# Designing a minibinder against UPF0102 protein sce2912

The target was UPF0102 protein sce2912 from Sorangium cellulosum.

Target sequence: MTRSAPAASATSRTAIGSAGAPAADARRALGARAEDAVVAHLAAQGVEIVARNARVGRLEIDVVARDGPVIAIIEVRTRGAGSYVRALDSIDARKRARVRRAGERLWRATFSRVRGVERMRFDAASVTFLPSGEATVEIIKAAF

Starting binder sequence: SLLEKRKKAKKEIKEIAKKRGNGREKVLAVYKKYMSDEELEEHKPEIKELKEAEDEEELLDAIDYSLESIEAEIKKLEQ

A model of the two together, with the target as the first chain:
């Protein structure tokens, strides 16, 4: 037996047959960090965070915020600094349509009758992580 | 009666949701079968979502949304 594993030390490596899982975990972790950065950025500007990861039927909204008389439905995207990772930061047309549907349901169910709320807006938040790990946040209001 | 029509619409849509295939056209037909043009205007958001759904998951979600809206209407009519 040419055990690929000298015994005890090597044997469990191919247990790593879930190689795709580490990449997916990294993207989820990056997305969570990006959402944290957006929330912190908005809070520092005095914007009220209404909800994170809001579920609306089978749809999900990254961040719901109240900017005075406006309910902002915010889609968060990330860009790695100097990264060759695919550009997962852009919001394609299908994703935009899903976010709009979710926002419209929330408006109809909740926000259309809230005192002082006058309209809804769909924003994009772009997060760039510096080599230090520090995040920069850009909010593009009414992006879609 | 209006209530009776809504209950029939709900029942038919529930049955459509249990079966695979072509649910969009079947649910849209239920709306046309049980609702006047004026009543359809009140369900325009739900109908729009049915028409715009691009895959089976989105379609199922749109059908669930239709059921929720009709059920809310039934509850109001029963008060």
């Amino acid at each position: 037996m040419t055990r690929s594993a000298p015994a005890a030390s090597a044997t469990s490596r191919t247990a790593i047959g879930s190689a795709g899982a580490p990449a997916a975990d990294a993207r989820r972790a990056l997305g969570a960090r990006a959402e944290d950065a957006v929330v912190a950025h908005l809070a520092a500007q005095g914007v009220e965070i209404v909800a994170r990861n809001a579920r609306v039927g089978r749809l999900e909204i990254d961040v719901v915020a109240r900017d005075g008389p406006v309910i902002a439905i915010i889609e968060v995207r990330t860009r790695g600094a100097g990264s060759y990772v695919r550009a997962l930061d852009s919001i394609d047309a299908r994703k935009r349509a899903r976010v709009r549907r979710a926002g419209e349901r929330l408006w109809r169910a909740t926000f259309s009758r809230v005192r002082g709320v006058e309209r809804m807006r769909f924003d994009a938040a772009s997060v760039t992580f510096l080599p230090s790990g520090e995040a920069t946040v850009e909010i593009i209001k009414a992006a879609f | 009666s209006l209530l009776e029509k809504r209950k029939k619409a709900k029942k038919e849509i529930k049955e459509i949701a249990k079966k695979r295939g072509n649910g969009r056209e079947k649910v849209l037909a239920v709306y046309k079968k049980y609702m006047s043009d004026e009543e359809l205007e009140e369900h325009k958001p739900e109908i729009k979502e049915l028409k715009e759904a691009e895959d089976e998951e989105e379609l199922l979600d749109a059908i669930d949304y239709s059921l929720e809206s009709i059920e809310a209407e039934i509850k109001k009519l029963e008060q």

All structures and binding effects described here were predicted by computation, and none was measured.

## Helix 3 of the binder

Step 1 made the replacement E46->D in the starting binder, which served as the first working design, and the variant scored far below it. E46 had formed a salt bridge with target R108, whereas the D46 variant could not be placed reliably on the target. Aspartate keeps the charge but is one methylene shorter, so reach probably mattered here. E46 was retained.

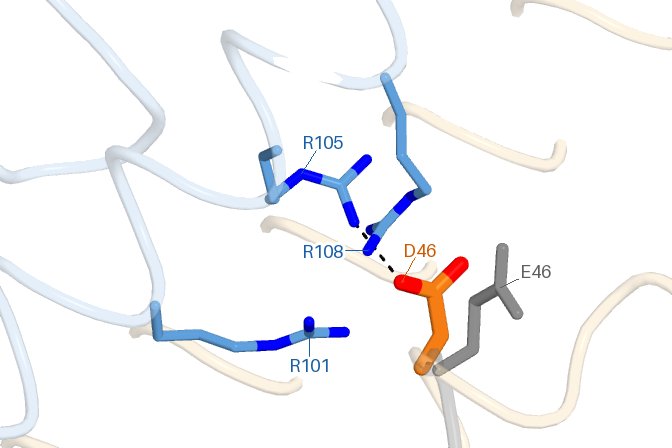
E46->D near target R101, R105 and R108, with the old side chain in gray, the new one in orange and target residues in blue. Only one of the repeated predictions is pictured each time, with dashes for its possible hydrogen bonds; a bond that most other predictions lack is treated as absent in the text.

In step 2, L40->K scored about level with the working design. Neither leucine nor lysine made a lasting contact with the target, which may explain why exchanging a hydrophobic side chain for a charged one mattered so little. The replacement was not adopted.

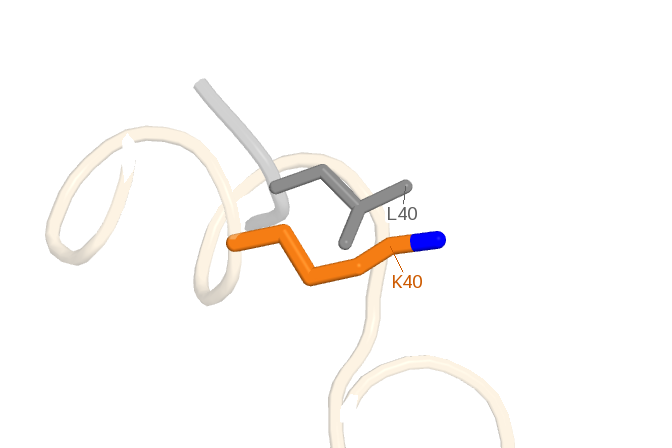
L40->K, with no target residue near enough to be drawn.

## Helix 4 and the target's arginines

Step 3, L60->K, was neither superior nor inferior by the score. Both side chains only grazed target R58. A salt bridge appeared elsewhere, between binder E57 and target R98, but brought no evident benefit, and L60 stayed.

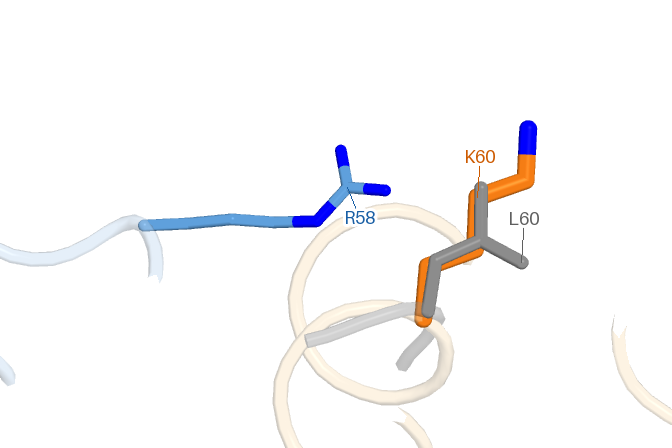
L60->K beside target R58.

With Y65->M in step 4, the variant was far inferior by the score. Y65 had lain against target R105 and hydrogen-bonded to target R108, and with methionine no dependable binding arrangement emerged. A flat aromatic ring suits the side of an arginine, and the flexible methionine presumably could replace neither that ring nor its hydroxyl. The variant was discarded.

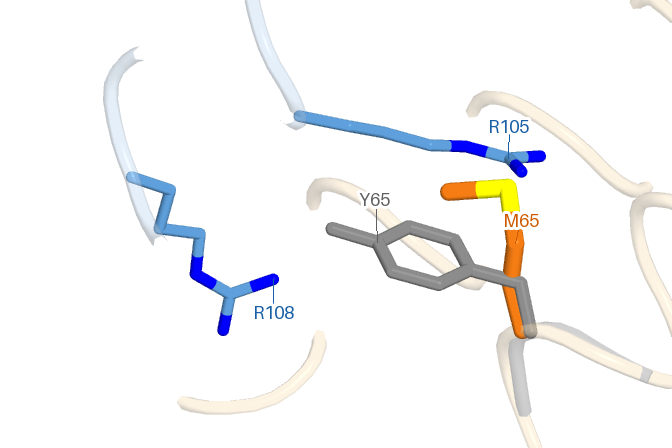
Y65->M laid onto the earlier design's pose, with target R105 and R108.

Step 5 tried D61->W, which scored far below the working design. D61 had done three jobs: it hydrogen-bonded to the backbone of target R58, packed against that residue, and formed a salt bridge with target R105. Tryptophan left the binder's position uncertain. A bulky, neutral ring was probably a poor substitute for a small carboxylate linking two parts of the target, and D61 was kept.

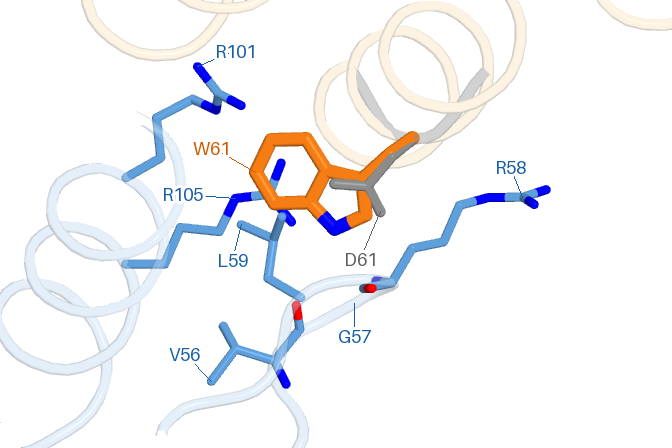
D61->W laid onto the earlier design's pose, among target residues including G57, R58, L59 and R105.

Y65->W, in step 6, also scored far below the working design and was dropped. The tyrosine's contacts with target R105 and R108 gave way to a complex too uncertain to interpret. Together with the methionine result, this suggested that neither hydrophobicity nor aromaticity was sufficient, and that the site favored tyrosine's particular shape or its hydroxyl.

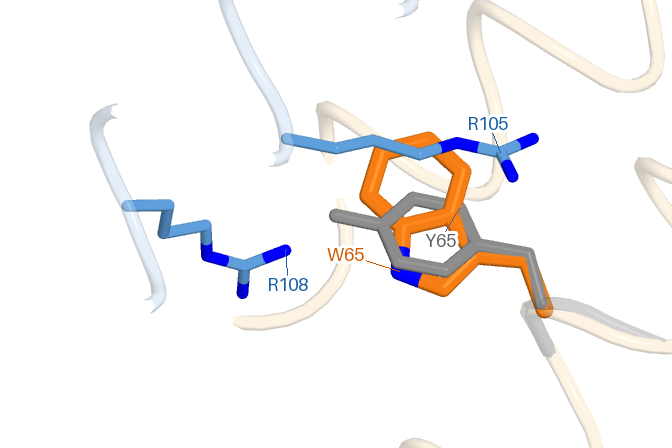
Y65->W superimposed on the earlier design's pose, next to target R105 and R108.

Step 7 introduced E58->Q, and the result was inferior by the score. E58 had formed salt bridges with target R94 and R101, while the glutamine variant had no well-defined placement. Because glutamine has nearly the same size and shape as glutamate, the missing charge was the likely cause. The working design was unchanged.

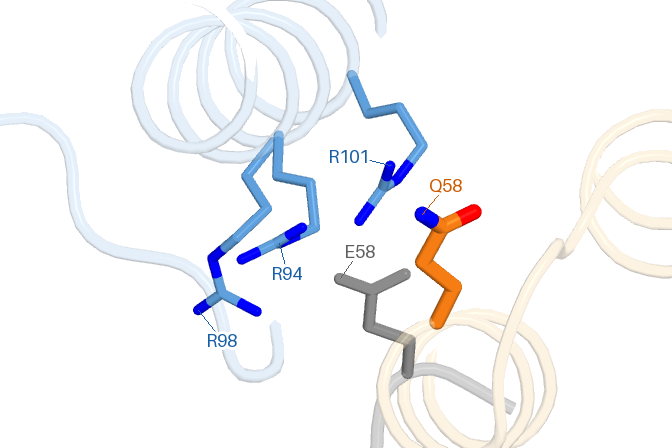
E58->Q with target R94, R98 and R101.

In step 8, D61->Q proved far inferior by the score. The aspartate's links to target R58 and R105 could no longer be traced, since the binder had no reliable position. Glutamine can still form hydrogen bonds, but it is longer and uncharged, so polarity alone did not appear to be enough. D61 remained.

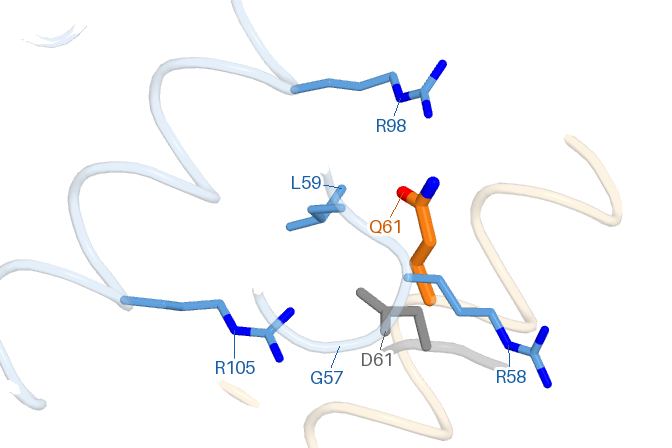
D61->Q among target G57, R58, L59, R98 and R105.

## The connecting loop and its flanking helices

The replacement in step 9, D55->W, scored far below the working design. From the loop between binder helices 3 and 4, D55 had paired with target R94, and with tryptophan there was no convincing model of the complex. The lost charge, the added bulk or a change in loop shape could each have contributed. The aspartate was kept.

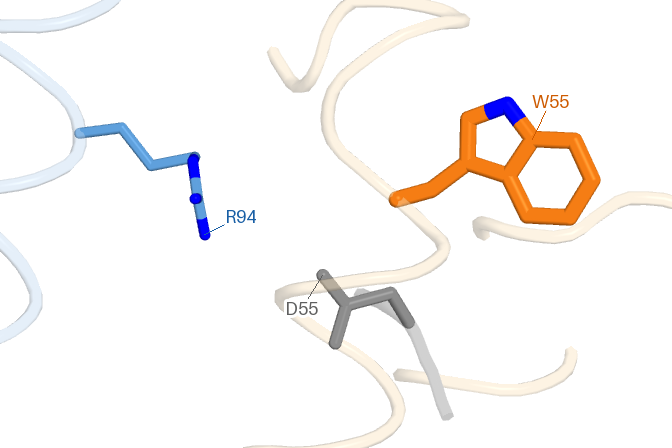
D55->W beside target R94.

Step 10, E49->Q in helix 3, scored below the working design and was set aside. E49 had rested against target R101 while forming a salt bridge with target R105. The glutamine variant could not be positioned with confidence. An amide could offer similar packing but no ion pair, which again pointed to charge.

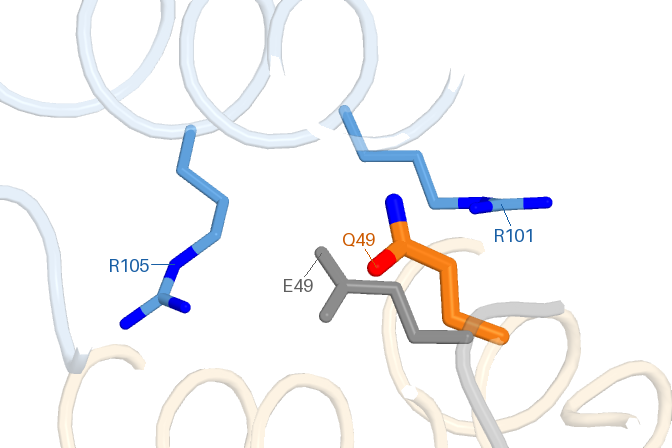
E49->Q with target R101 and R105.

Step 11, P45->L in the same helix, scored above the working design. Proline had touched only target R108, whereas leucine lay against target E104, R105 and R108. Although these residues end in charges, their stems are hydrocarbon, and a branched nonpolar side chain can nestle against them. This broader packing plausibly explained the gain, though removing proline may also have altered the helix. L45 became part of the working design.

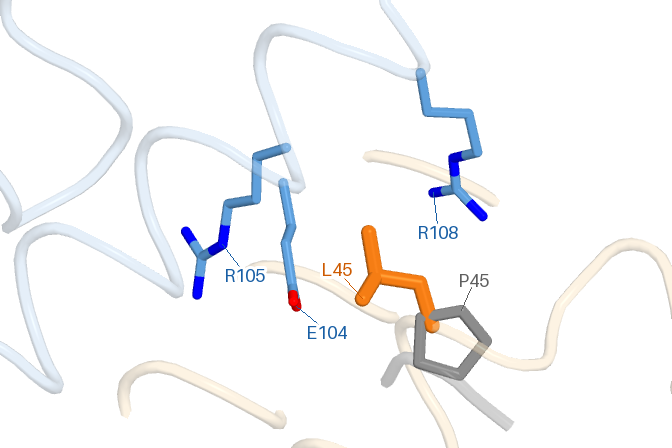
P45->L with target E104, R105 and R108.

In step 12, E57->W in helix 4 was superior by the score to the working design carrying L45. Glutamate had only brushed target R58, but tryptophan packed against target R58, L59 and R98. Its broad ring probably suited the leucine and the two arginine side chains. Neighboring binder residues gained contacts too: D55 formed a salt bridge with target R98, E58 packed against the same arginine, and L60 settled against target R58. W57 was carried forward with L45.

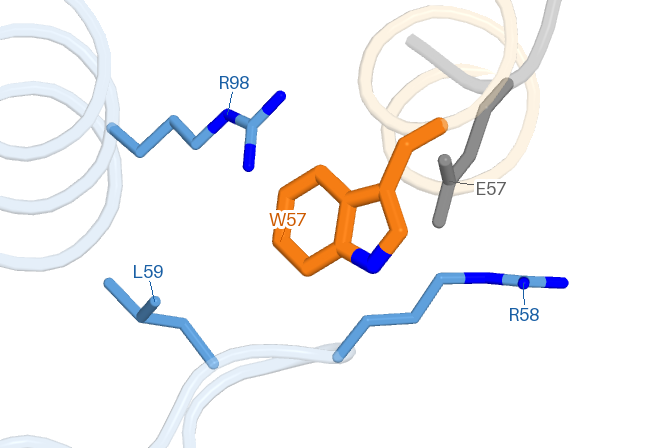
E57->W with target R58, L59 and R98.

Step 13 repeated E58->Q in this new background, where it scored below the working design. E58 had by now formed salt bridges with target R94, R98 and R101 and packed against the first two. Glutamine kept the packing against R98 and made a hydrogen bond to R101. Elsewhere, binder E54 lost its salt bridge to target R94 and binder L60 lost its packing against target R58, although binder L45 regained a contact with target R105 that had lapsed. Both tests of this replacement thus suggested a need for negative charge, and E58 stayed.

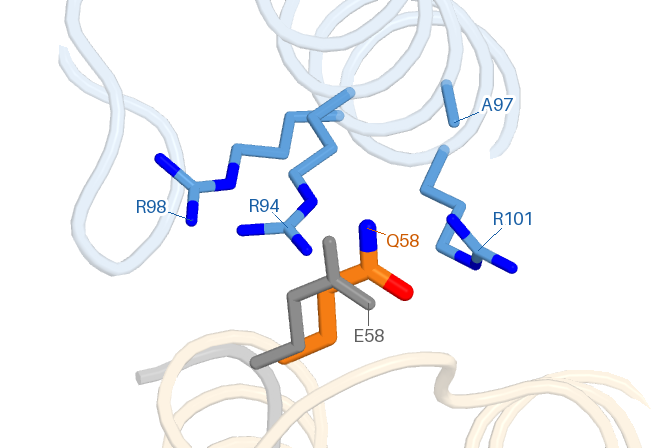
E58->Q with target R94, A97, R98 and R101.

## Helix 3 against the target's helical face

L45->E, in step 14, was far inferior by the score. Leucine had packed against target E104 and R108; glutamate touched only R108, though it added a salt bridge there. Two other salt bridges disappeared, from binder E46 to target R108 and from binder K48 to target E104. The new carboxylate may have competed with binder E46 and repelled target E104, so that one new ion pair came at the expense of its neighbors. L45 was retained.

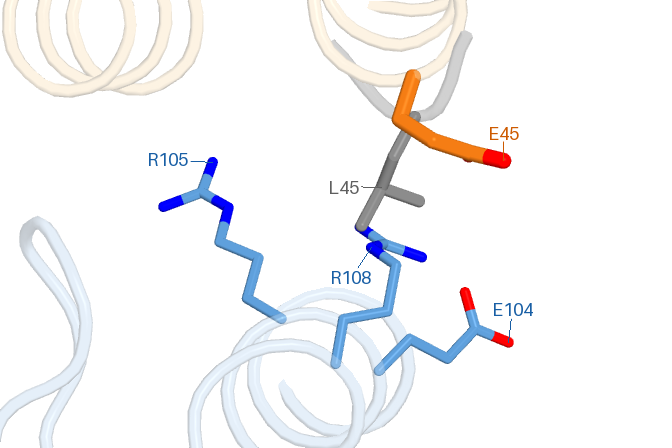
L45->E near target E104, R105 and R108.

Step 15 tested E49->Y, which scored far below the working design. Tyrosine preserved the packing against target R101, added packing against target R105 and hydrogen-bonded to target E104, but the salt bridge to R105 was gone. As with glutamine at this position, the loss of charge seemed decisive, and the extra contacts did not make up for it. E49 was kept.

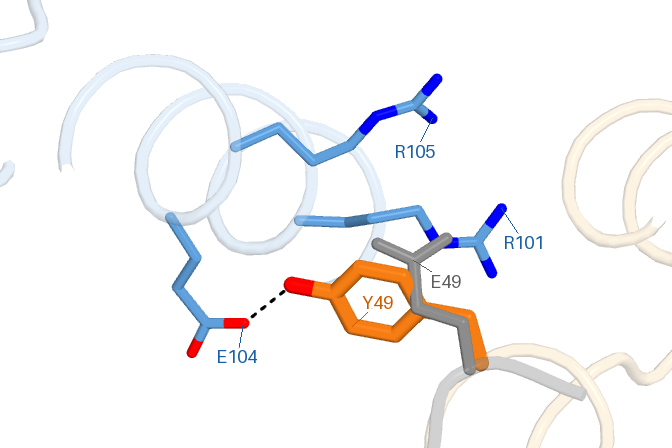
E49->Y near target R101, E104 and R105.

## From the binder's loop along helix 4

In step 16, E54->Y was far inferior by the score and was rejected. E54, in the loop, had formed a salt bridge with target R94, and the tyrosine variant gave no trustworthy binding geometry. The result resembled that of D55->W next door, suggesting that an aromatic ring could not stand in for either acid facing this arginine.

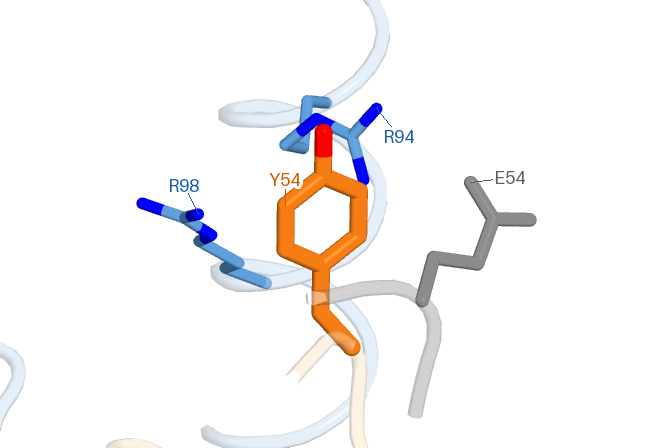
E54->Y laid onto the earlier design's pose, with target R94 and R98.

D61->L followed in step 17 and scored far below the working design. Where aspartate had joined target R58 and R105, leucine left the complex poorly defined. Its side chain branches much like aspartate's but can form neither the hydrogen bond to the target backbone nor the salt bridge. Aromatic, amide and aliphatic replacements had all fared badly, implying a need for the carboxylate, which was retained.

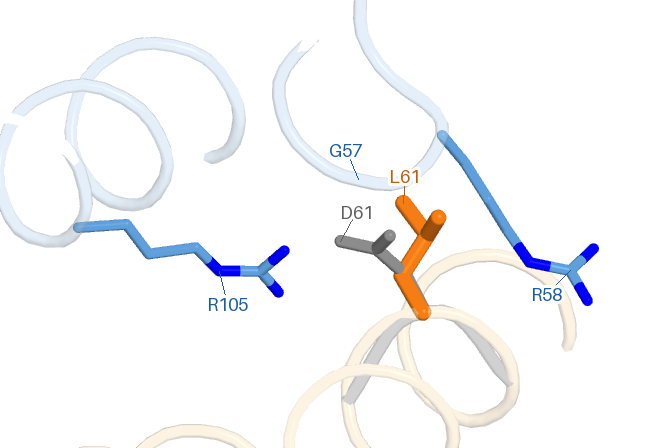
D61->L superimposed on the earlier design's pose, with target G57, R58 and R105.

Step 18 made the replacement D55->Y, which was inferior by the score. D55 had paired with target R94 and R98, whereas tyrosine found no consistent partner, and binder E58 also stopped packing against R98. Both aromatic replacements at this position had removed a negative charge from a strongly positive patch, the likeliest shared cause of their results. D55 stayed.

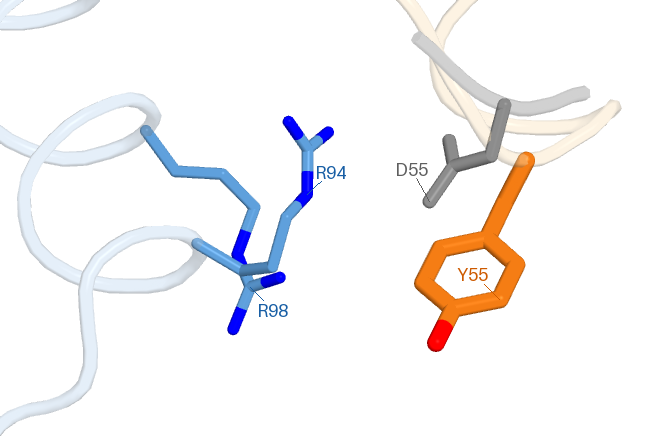
D55->Y beside target R94 and R98.

In step 19, S69->F in helix 4 scored below the working design. Serine had scarcely reached target R108, and phenylalanine packed against it, while binder L60 lost its packing against target R58. These contacts did not clearly explain the decline. The replacement was not kept.

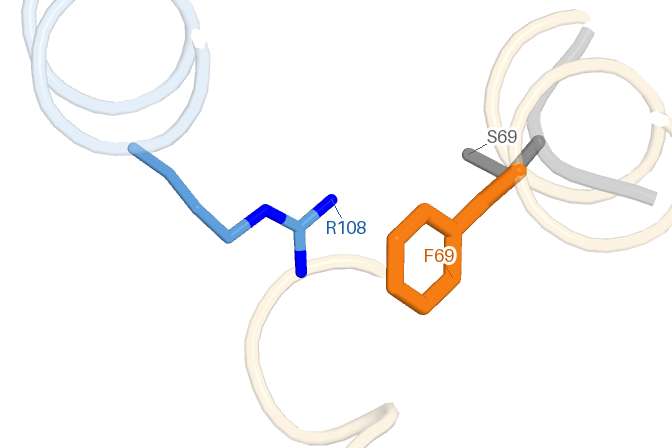
S69->F beside target R108.

## The whole interface

The best design overall carried P45->L + E57->W. It scored far above the starting binder, and its interface was predicted with confidence.

Final binder sequence: SLLEKRKKAKKEIKEIAKKRGNGREKVLAVYKKYMSDEELEEHKLEIKELKEAEDEWELLDAIDYSLESIEAEIKKLEQ

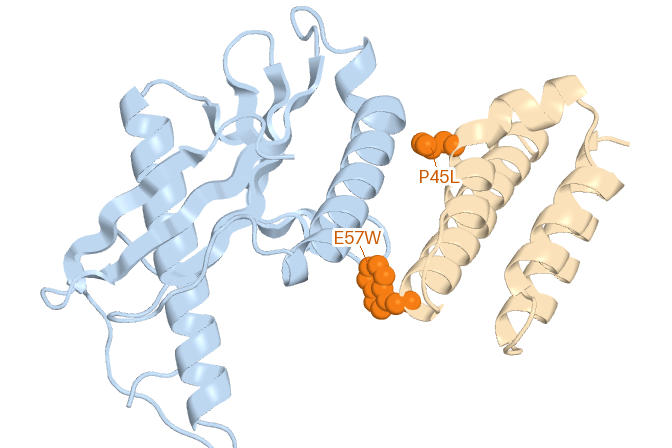
The final complex, with the target in pale blue, the binder in pale orange and the changed side chains, L45 and W57, as orange spheres.

The predictions favored a binder that met this arginine-rich site with precisely placed acids. On helix 3, binder E46 paired with target R108 and binder E49 with target R105. Binder E54, D55 and E58 served the cluster of target R94, R98 and R101, while binder D61 tied the backbone of target R58 to target R105. Salt bridges from binder K48 to target E104 and from binder D64 to target R58 completed the modelled network, although neither position was varied.

Around these charges, the predictions favored leucine at binder position 45 against target E104 and R108, tryptophan at 57 against target R58, L59 and R98, and tyrosine at 65 for packing against target R105 and hydrogen bonding to target R108. Both gains came from adding nonpolar surface at positions that had held no salt bridge in the working design.

The predictions disfavored neutralizing the paired acids or exchanging them for bulky groups, shortening binder E46, replacing binder Y65 with methionine or tryptophan, adding an acid at position 45, and placing phenylalanine at 69. New contacts improved predicted binding only when the established salt bridges were preserved, and even then a gain was not assured.